# A nanobody against 6-carboxy-5,6,7,8-tetrahydropterin synthase

The target was bacterial 6-carboxy-5,6,7,8-tetrahydropterin synthase, an enzyme of queuosine biosynthesis.

Target sequence: MLLLTKKTRFCCSHTLRKKEWNDQKNFEVFGQCSNLHGHNYILEVTVRGDINDESGMIINLNTVGKIVNEKIVNVIDHTNLNTDIPAFTDRVPTLENMVMVFWDWLEQALPPGTLAKLTLYETENNKIEYTKE

Starting nanobody: QVQLQESGGGLVQAGGSLRLSCAASAALSSFEWIGWYRQAPGKERAAAAAAINGGGFYAADSVKGRFTISRDNAKNTVYLQMNSLKPEDTAVYYCAALVVRGGITRYWGQGTQVTVSS

Computed backbone of the complex, before any changes:
């Protein structure tokens, strides 16, 4: 089975906090991440499909790139997730929640069933992978 | 605005075949993809098949080998040929298409019911 991956980058800031918790509880759970901070993220979008016999492609990577830019990069880049992005108004913008929100956004825009995996790095040392098998 | 019109749904016995059509009000080349979702009662919408502009076709694992997607560019129509139908294929089938033009817009048809009896 062939998998095709498009890598992209963006930066944004966030605070890991629950509105229902006081400062002490938020610091106990999230530590220093309860303060405003940001990351230079790397997102890898992995798609699957059959090769078109005429073109030799599963999908044109330019199409994947357009979709990722419109759904994620142009929306998120240089923003504060907590204040600027409605999906994170009542959802703590953890790496886990970010990747699941991105999955929902991309699944709605990529060709039906072709989204195979997302990998989201917040640093070179920290990543999350998400699949929906 | 783009309009998608499904047809070809109905009642069929298990093991039978149906061919769904999705007629688009625009040239198929204007879509990044056009394809099919299905939604059984009480279930989430699920991908069935897609035709990708400039690319290949995709069929979900649950229907691979049984469903075939094709297109007629002259008629702006995408077809879903559904063979060896099973009761679990019973669903409303929706045609959908995506345009990227200064933003992303996904268009939906009204849906067509497919019912597979045992």
């Amino acid at each position: 089975m062939l998998l095709l991956t498009k890598k992209t980058r963006f930066c944004c800031s966030h605070t890991l906090r629950k509105k229902e918790w006081n400062d002490q509880k938020n610091f106990e759970v999230f530590g220093q991440c309860s303060n405003l901070h940001g990351h230079n993220y790397i997102l890898e979008v992995t798609v699957r499909g059959d090769i078109n016999d005429e073109s030799g492609m599963i999908i044109n990577l330019n199409t994947v790139g357009k979709i990722v830019n419109e759904k994620i990069v142009n929306v998120i880049d240089h923003t504060n997730l907590n204040t600027d992005i409605p999906a994170f108004t009542d959802r703590v913008p953890t790496l886990e929640n970010m990747v699941m929100v991105f999955w929902d956004w991309l699944e709605q825009a990529l060709p039906p069933g072709t989204l195979a995996k997302l990998t989201l790095y917040e640093t070179e040392n920290n990543k999350i992978e998400y699949t929906k098998e | 605005q783009v309009q998608l019109q499904e047809s070809g749904g109905g009642l069929v016995q298990a093991g039978g075949s149906l061919r769904l059509s999705c007629a688009a009000s625009a040239a198929l080349s204007s879509f990044e993809w056009i394809g099919w979702y299905r939604q059984a009662p009480g279930k989430e919408r699920a991908a069935a098949a897609a035709a990708i502009n400039g690319g290949g076709f995709y069929a979900a694992d649950s229907v691979k080998g049984r469903f075939t997607i094709s297109r007629d560019n002259a008629k702006n129509t995408v077809y879903l040929q559904m063979n060896s139908l099973k009761p679990e294929d019973t669903a409303v089938y929706y045609c959908a298409a995506l345009v990227v033009r200064g933003g992303i817009t996904r268009y939906w048809g009204q849906g067509t019911q497919v019912t597979v009896s045992s």

Numbering runs sequentially along each chain and follows no antibody scheme. Every structure and binding effect described here was computed, and none was measured.

The site comprised the target's loop from Arg48 to Ile59, a helix bearing Thr63 to Lys71, and a helix end leading from Gln108 into a loop containing Pro111 and Pro112. The nanobody's CDR2 followed the first loop, and its CDR3 lay against the helices. Its Trp33, Tyr37, Ala47 and Ala50 gathered around Pro112, while its Glu32 hydrogen-bonded to Thr63.

Each mutant was compared with the reference, the best design up to that point.

## 1. G56R

Arginine replaced Gly56 of CDR2, which shared a backbone hydrogen bond with target Ile58. The bottom line on G56R was far poorer predicted binding, and the swap was dropped. No reliable bound structure emerged. A large side chain probably could not fit where the backbones approached so closely.

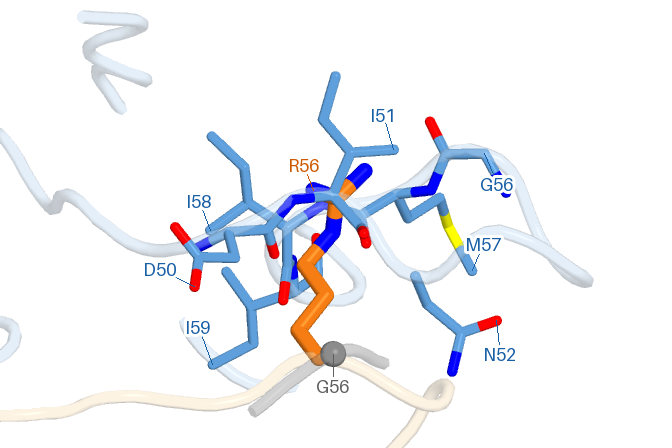
G56R laid onto the earlier design's pose, with the old residue gray, the new side chain orange, and target residues including Asp50, Met57 and Ile58 blue. Throughout, dashed lines are the polar contacts of just the one model drawn; a bond that most other predictions lack is treated as absent in the text.

## 2. F57T

Phe57 of CDR2, paired backbone to backbone with target Asp50, became threonine. With the binder carrying F57T, its predicted affinity rose, and this mutant became the reference.

Thr57 kept the pairing. Binder Gly56 gained a backbone hydrogen bond to target Met57, while binder Tyr58 lost its bond to target Gly113. Threonine favors extended backbones and may have steadied this stretch.

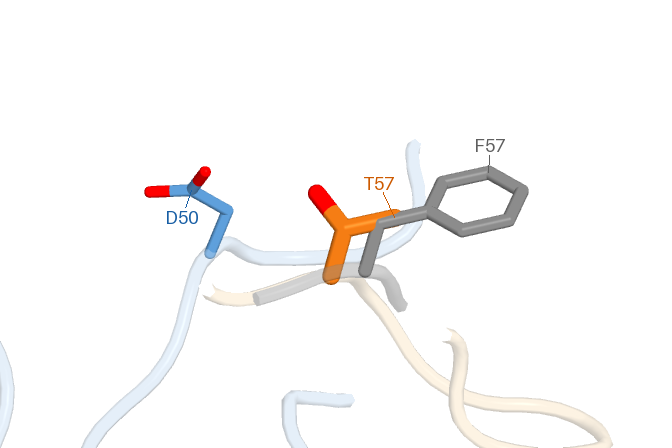
F57T beside target Asp50.

## 3. G56P

Binder Gly56, now bonded to the backbones of target Met57 and Ile58, became proline. Given G56P, predicted binding dropped steeply, so glycine stayed. The mutant could not be placed with confidence. Proline lacks an amide hydrogen and restricts the backbone, either of which could have disrupted the pairing.

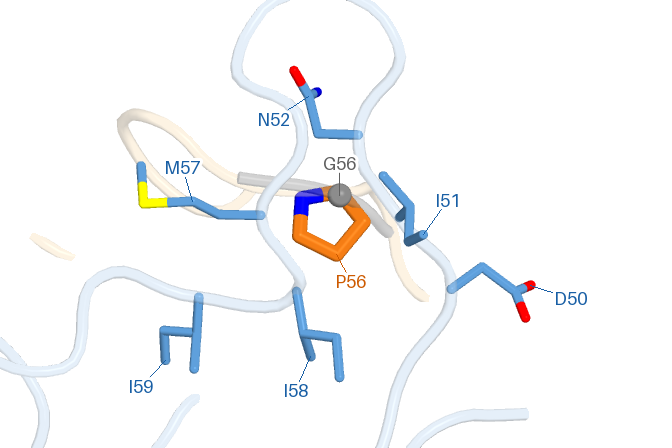
G56P near target Asp50, Met57 and Ile58.

## 4. I52Y

Tyrosine replaced Ile52 of CDR2, which nestled against target Ile59 and Pro111. When I52Y was applied, modelled binding weakened greatly, and the reference stood. No dependable pose was found. The long, hydroxyl-bearing ring was presumably a poor match for this nonpolar niche.

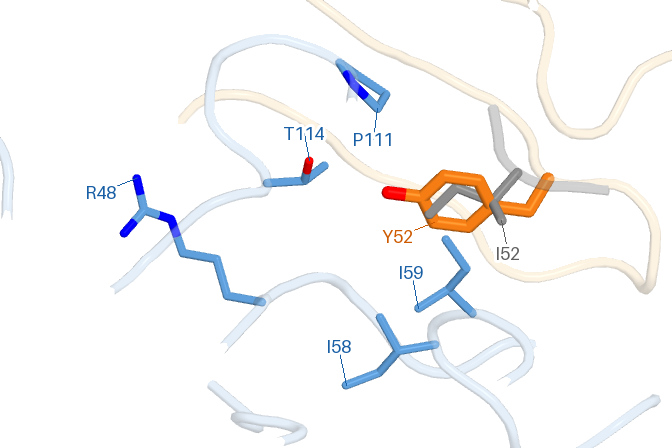
I52Y among target Ile58, Ile59 and Pro111.

## 5. I34T/R106T

Threonine replaced both Ile34 of CDR1, which had no lasting target contact, and Arg106 of CDR3, which lay against target Gln108 and hydrogen-bonded to its backbone. The net result was improved predicted binding, and both swaps entered the reference.

Thr34 made no steady contact either, Thr106 only grazed Gln108, and binder Leu98 lost touch with target Ile67. These contacts did not explain the gain, and neither swap could be credited alone.

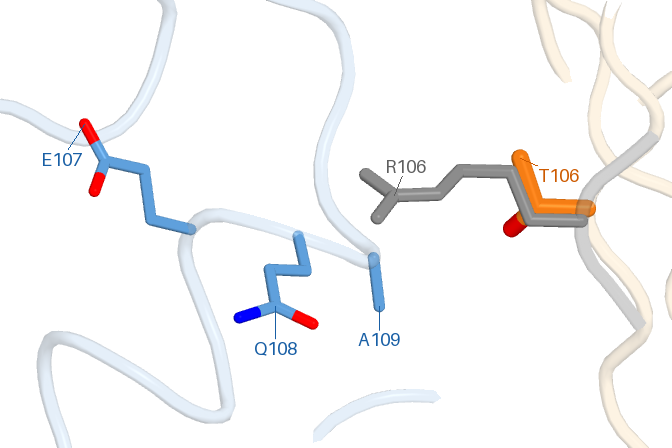
R106T beside target Glu107, Gln108 and Ala109.

## 6. G54D

Gly54 of CDR2, whose backbone hydrogen-bonded to target Ser55, became aspartate. With G54D in the binder, computed affinity held about steady, and the swap was not adopted. Asp54 made the same bond, suggesting that this position had room for a side chain but little use for its charge.

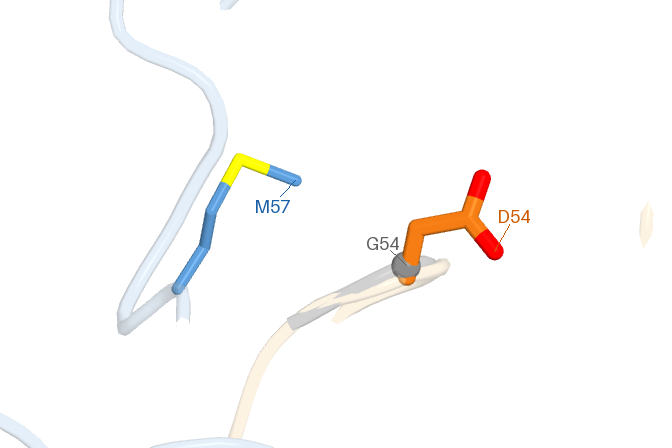
G54D near target Met57.

## 7. W33F/I104K

Phenylalanine replaced Trp33 of CDR1, which covered target Ala109 through Pro112 and hydrogen-bonded to the Ala109 backbone. Lysine replaced Ile104 of CDR3, which rested on target Ile67 and Glu70, bonding to the latter through its own backbone. Given both swaps, predicted binding fell sharply, and neither was kept.

No convincing complex resulted. Phenylalanine lacks tryptophan's hydrogen-bond donor, and lysine brings charge to a largely nonpolar contact, so either could have been responsible.

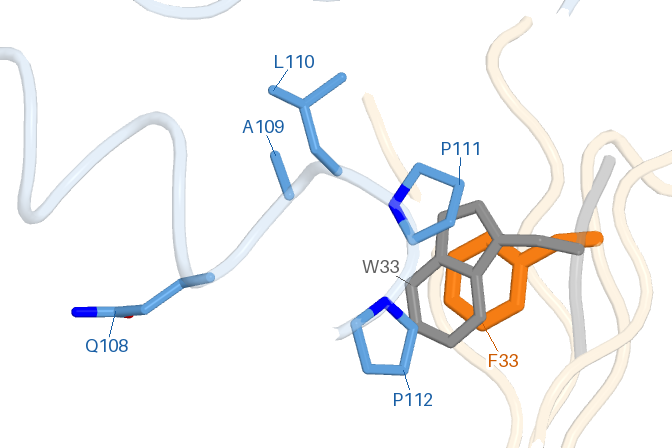
W33F beside target Ala109, Leu110, Pro111 and Pro112.

## 8. I52L/G102Y

Binder Ile52, seated on target Ile59 and Pro111, became leucine, while Gly102 of CDR3, which just brushed target Glu70, became tyrosine. When the pair was applied, predicted binding weakened severely, and both were discarded.

The pose was too uncertain to interpret. The niche may have required isoleucine's exact shape, or CDR3 may have needed glycine's flexibility; this mutant could not distinguish the two.

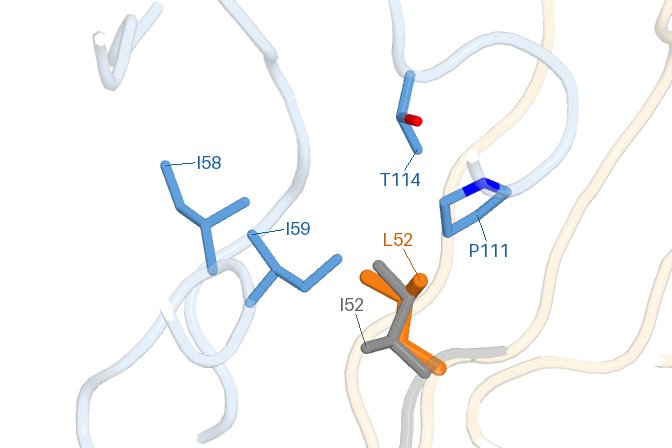
I52L among target Ile59, Pro111 and Thr114.

## 9. I104V

Binder Ile104, which touched target Ile67 and Glu70 and bonded to Glu70 through its backbone, was shortened to valine. On balance, predicted binding was essentially unaffected, and isoleucine stayed.

Val104 touched both residues and also target Lys71, to which its backbone bond moved. Elsewhere, binder Glu44 formed a salt bridge with target Lys132, and binder Leu98 and Trp108 met target Ile67 and Gln108, respectively. The additions brought no evident benefit.

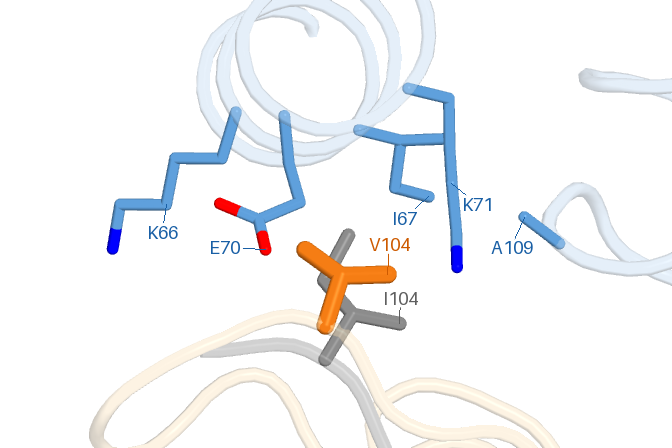
I104V against target Ile67, Glu70 and Lys71.

## 10. L98H

Histidine replaced Leu98 of CDR3, which leaned on target Ala109. With the binder carrying L98H, its expected affinity fell, so leucine was retained.

His98 had no stable target contact. Binder Trp33 and Thr57 lost their hydrogen bonds to the backbones of target Ala109 and Asp50, and binder Ala50 left target Pro111. New contacts from binder Tyr58 and Val100 to target Pro112 and Ile67 did not compensate. A polar ring on this nonpolar patch may have shifted the whole interface.

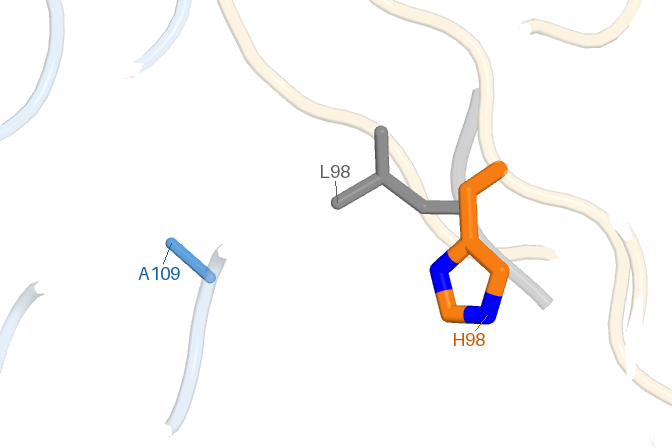
L98H beside target Ala109.

## 11. G54Y

Binder Gly54, bonded through its backbone to target Ser55, became tyrosine. Given G54Y, modelled binding stayed roughly level, and the reference was unchanged. The bond survived as it had with aspartate, implying that the backbone did the work here.

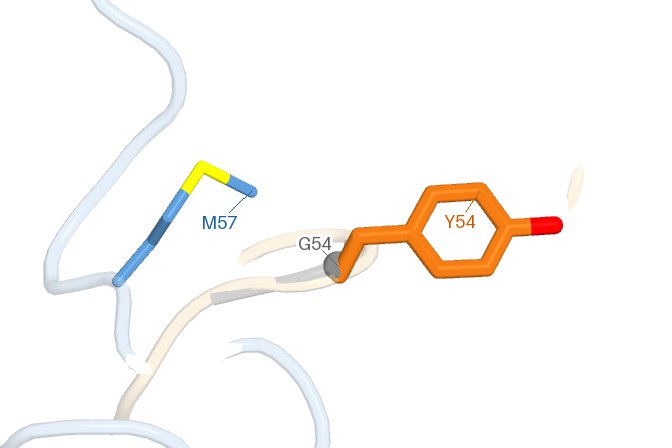
G54Y near target Met57.

## 12. G56I

Isoleucine replaced binder Gly56, the backbone partner of target Ile58. When G56I was applied, predicted binding weakened drastically, and the swap was rejected. No trustworthy pose remained. Charged, cyclic and aliphatic replacements had now fared alike, suggesting that this position needed glycine's small size or backbone freedom.

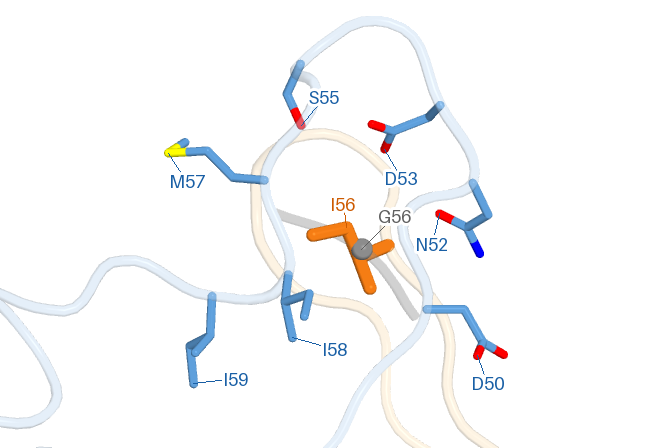
G56I near target Asn52, Met57 and Ile58.

## 13. V100L

Val100 of CDR3, which rested on target Lys66, was lengthened to leucine. The upshot was improved predicted binding, and V100L joined the reference. Leu100 had the same partner. Its longer reach may have covered the hydrocarbon stem of Lys66 better, although no new contact confirmed this.

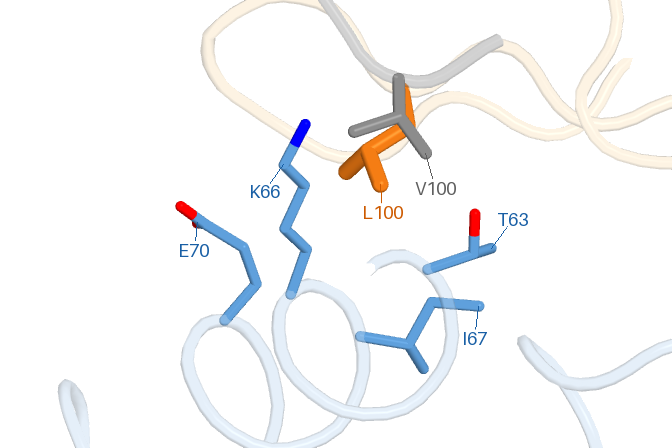
V100L beside target Thr63, Lys66 and Ile67.

## 14. I104V

With Leu100 in place, valine again replaced binder Ile104, which lay against target Ile67, Glu70 and Lys71. Computed affinity held nearly steady, and the swap was left out.

Val104 kept those partners and added a backbone hydrogen bond to Lys71. Binder Leu98 reached target Ile67, binder Thr106 bonded to the backbone of target Gln108, and binder Trp108 touched that glutamine. Either branched side chain apparently sufficed on this helix.

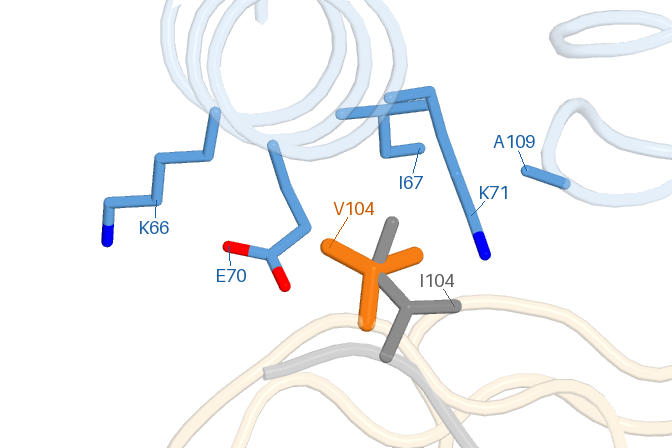
I104V beside target Lys66, Ile67, Glu70 and Lys71.

## 15. G54D/I104V

This mutant combined aspartate at binder Gly54, bonded to target Ser55, with valine at binder Ile104, in contact with target Ile67, Glu70 and Lys71. Given the pair, predicted binding stayed about level, and neither was carried forward.

Both positions kept their partners. Binder Leu98 again met target Ile67, and binder Thr106 bonded to the backbone of target Gln108. Swaps that were neutral separately appeared neutral together.

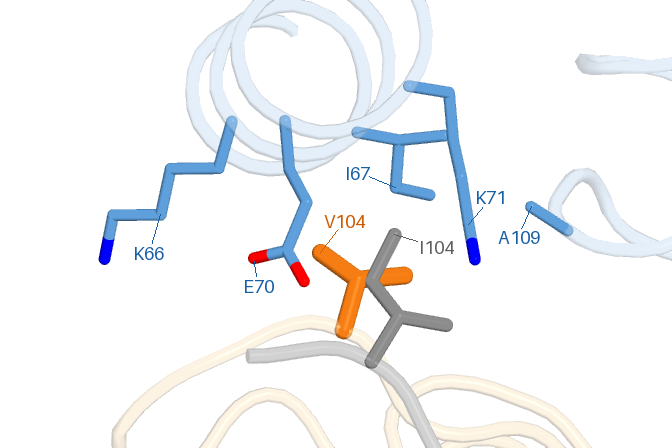
I104V in the double mutant, with target Ile67, Glu70 and Lys71.

## 16. G55P

Proline replaced Gly55 of CDR2, whose backbone hydrogen-bonded to target Asn52. When G55P was applied, modelled binding weakened greatly, and glycine remained.

Pro55 touched Asn52 without that bond. Hydrogen bonds from binder Gly54, Gly56 and Thr57 to target Ser55, Ile58 and Asp50, respectively, also disappeared. The rigid ring probably distorted the entire turn.

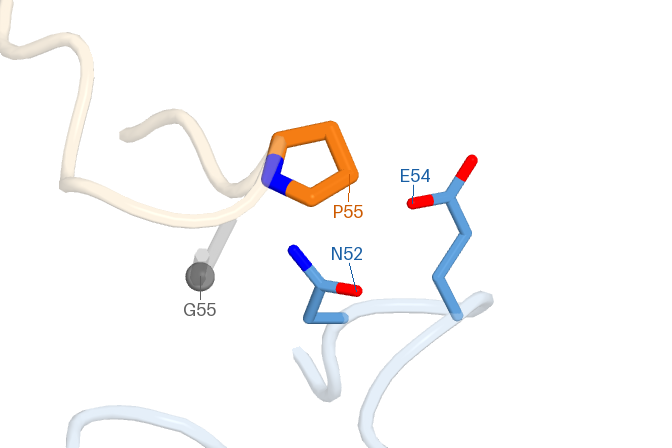
G55P near target Asn52 and Glu54, with the old binder laid onto the new pose.

## The resulting design and what the site favored

The best design was mutant 13, carrying I34T/F57T/V100L/R106T. It was predicted to bind far better than the starting nanobody, with moderate confidence in the modelled interface.

Final sequence: QVQLQESGGGLVQAGGSLRLSCAASAALSSFEWTGWYRQAPGKERAAAAAAINGGGTYAADSVKGRFTISRDNAKNTVYLQMNSLKPEDTAVYYCAALVLRGGITTYWGQGTQVTVSS

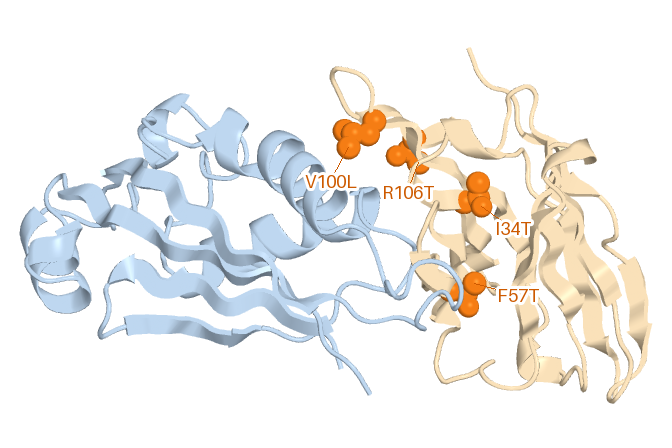
The whole final complex, with the target pale blue, the binder pale orange, and side chains that differ from the start as orange spheres.

The predictions favored a CDR2 that hydrogen-bonded closely along the target's Asp50 to Ile58, with glycine at binder positions 55 and 56. Threonine suited position 57, where the final model showed it bonding to Asp50 beyond the backbone pairing. Position 54 accepted aspartate or tyrosine without gain.

Nonpolar side chains carried much of the rest: binder Ile52 on target Ile59 and Pro111, Leu98 on target Ala109, Leu100 on target Lys66, and isoleucine or valine at 104 on the same helix. Binder Trp33 covered the target's proline pair, although its contribution was never isolated, and threonines at binder positions 34 and 106 were tested only together.

The predictions argued against replacing the binder's Gly56, putting proline at 55, introducing a bulky aromatic at 52, or placing a polar ring at 98.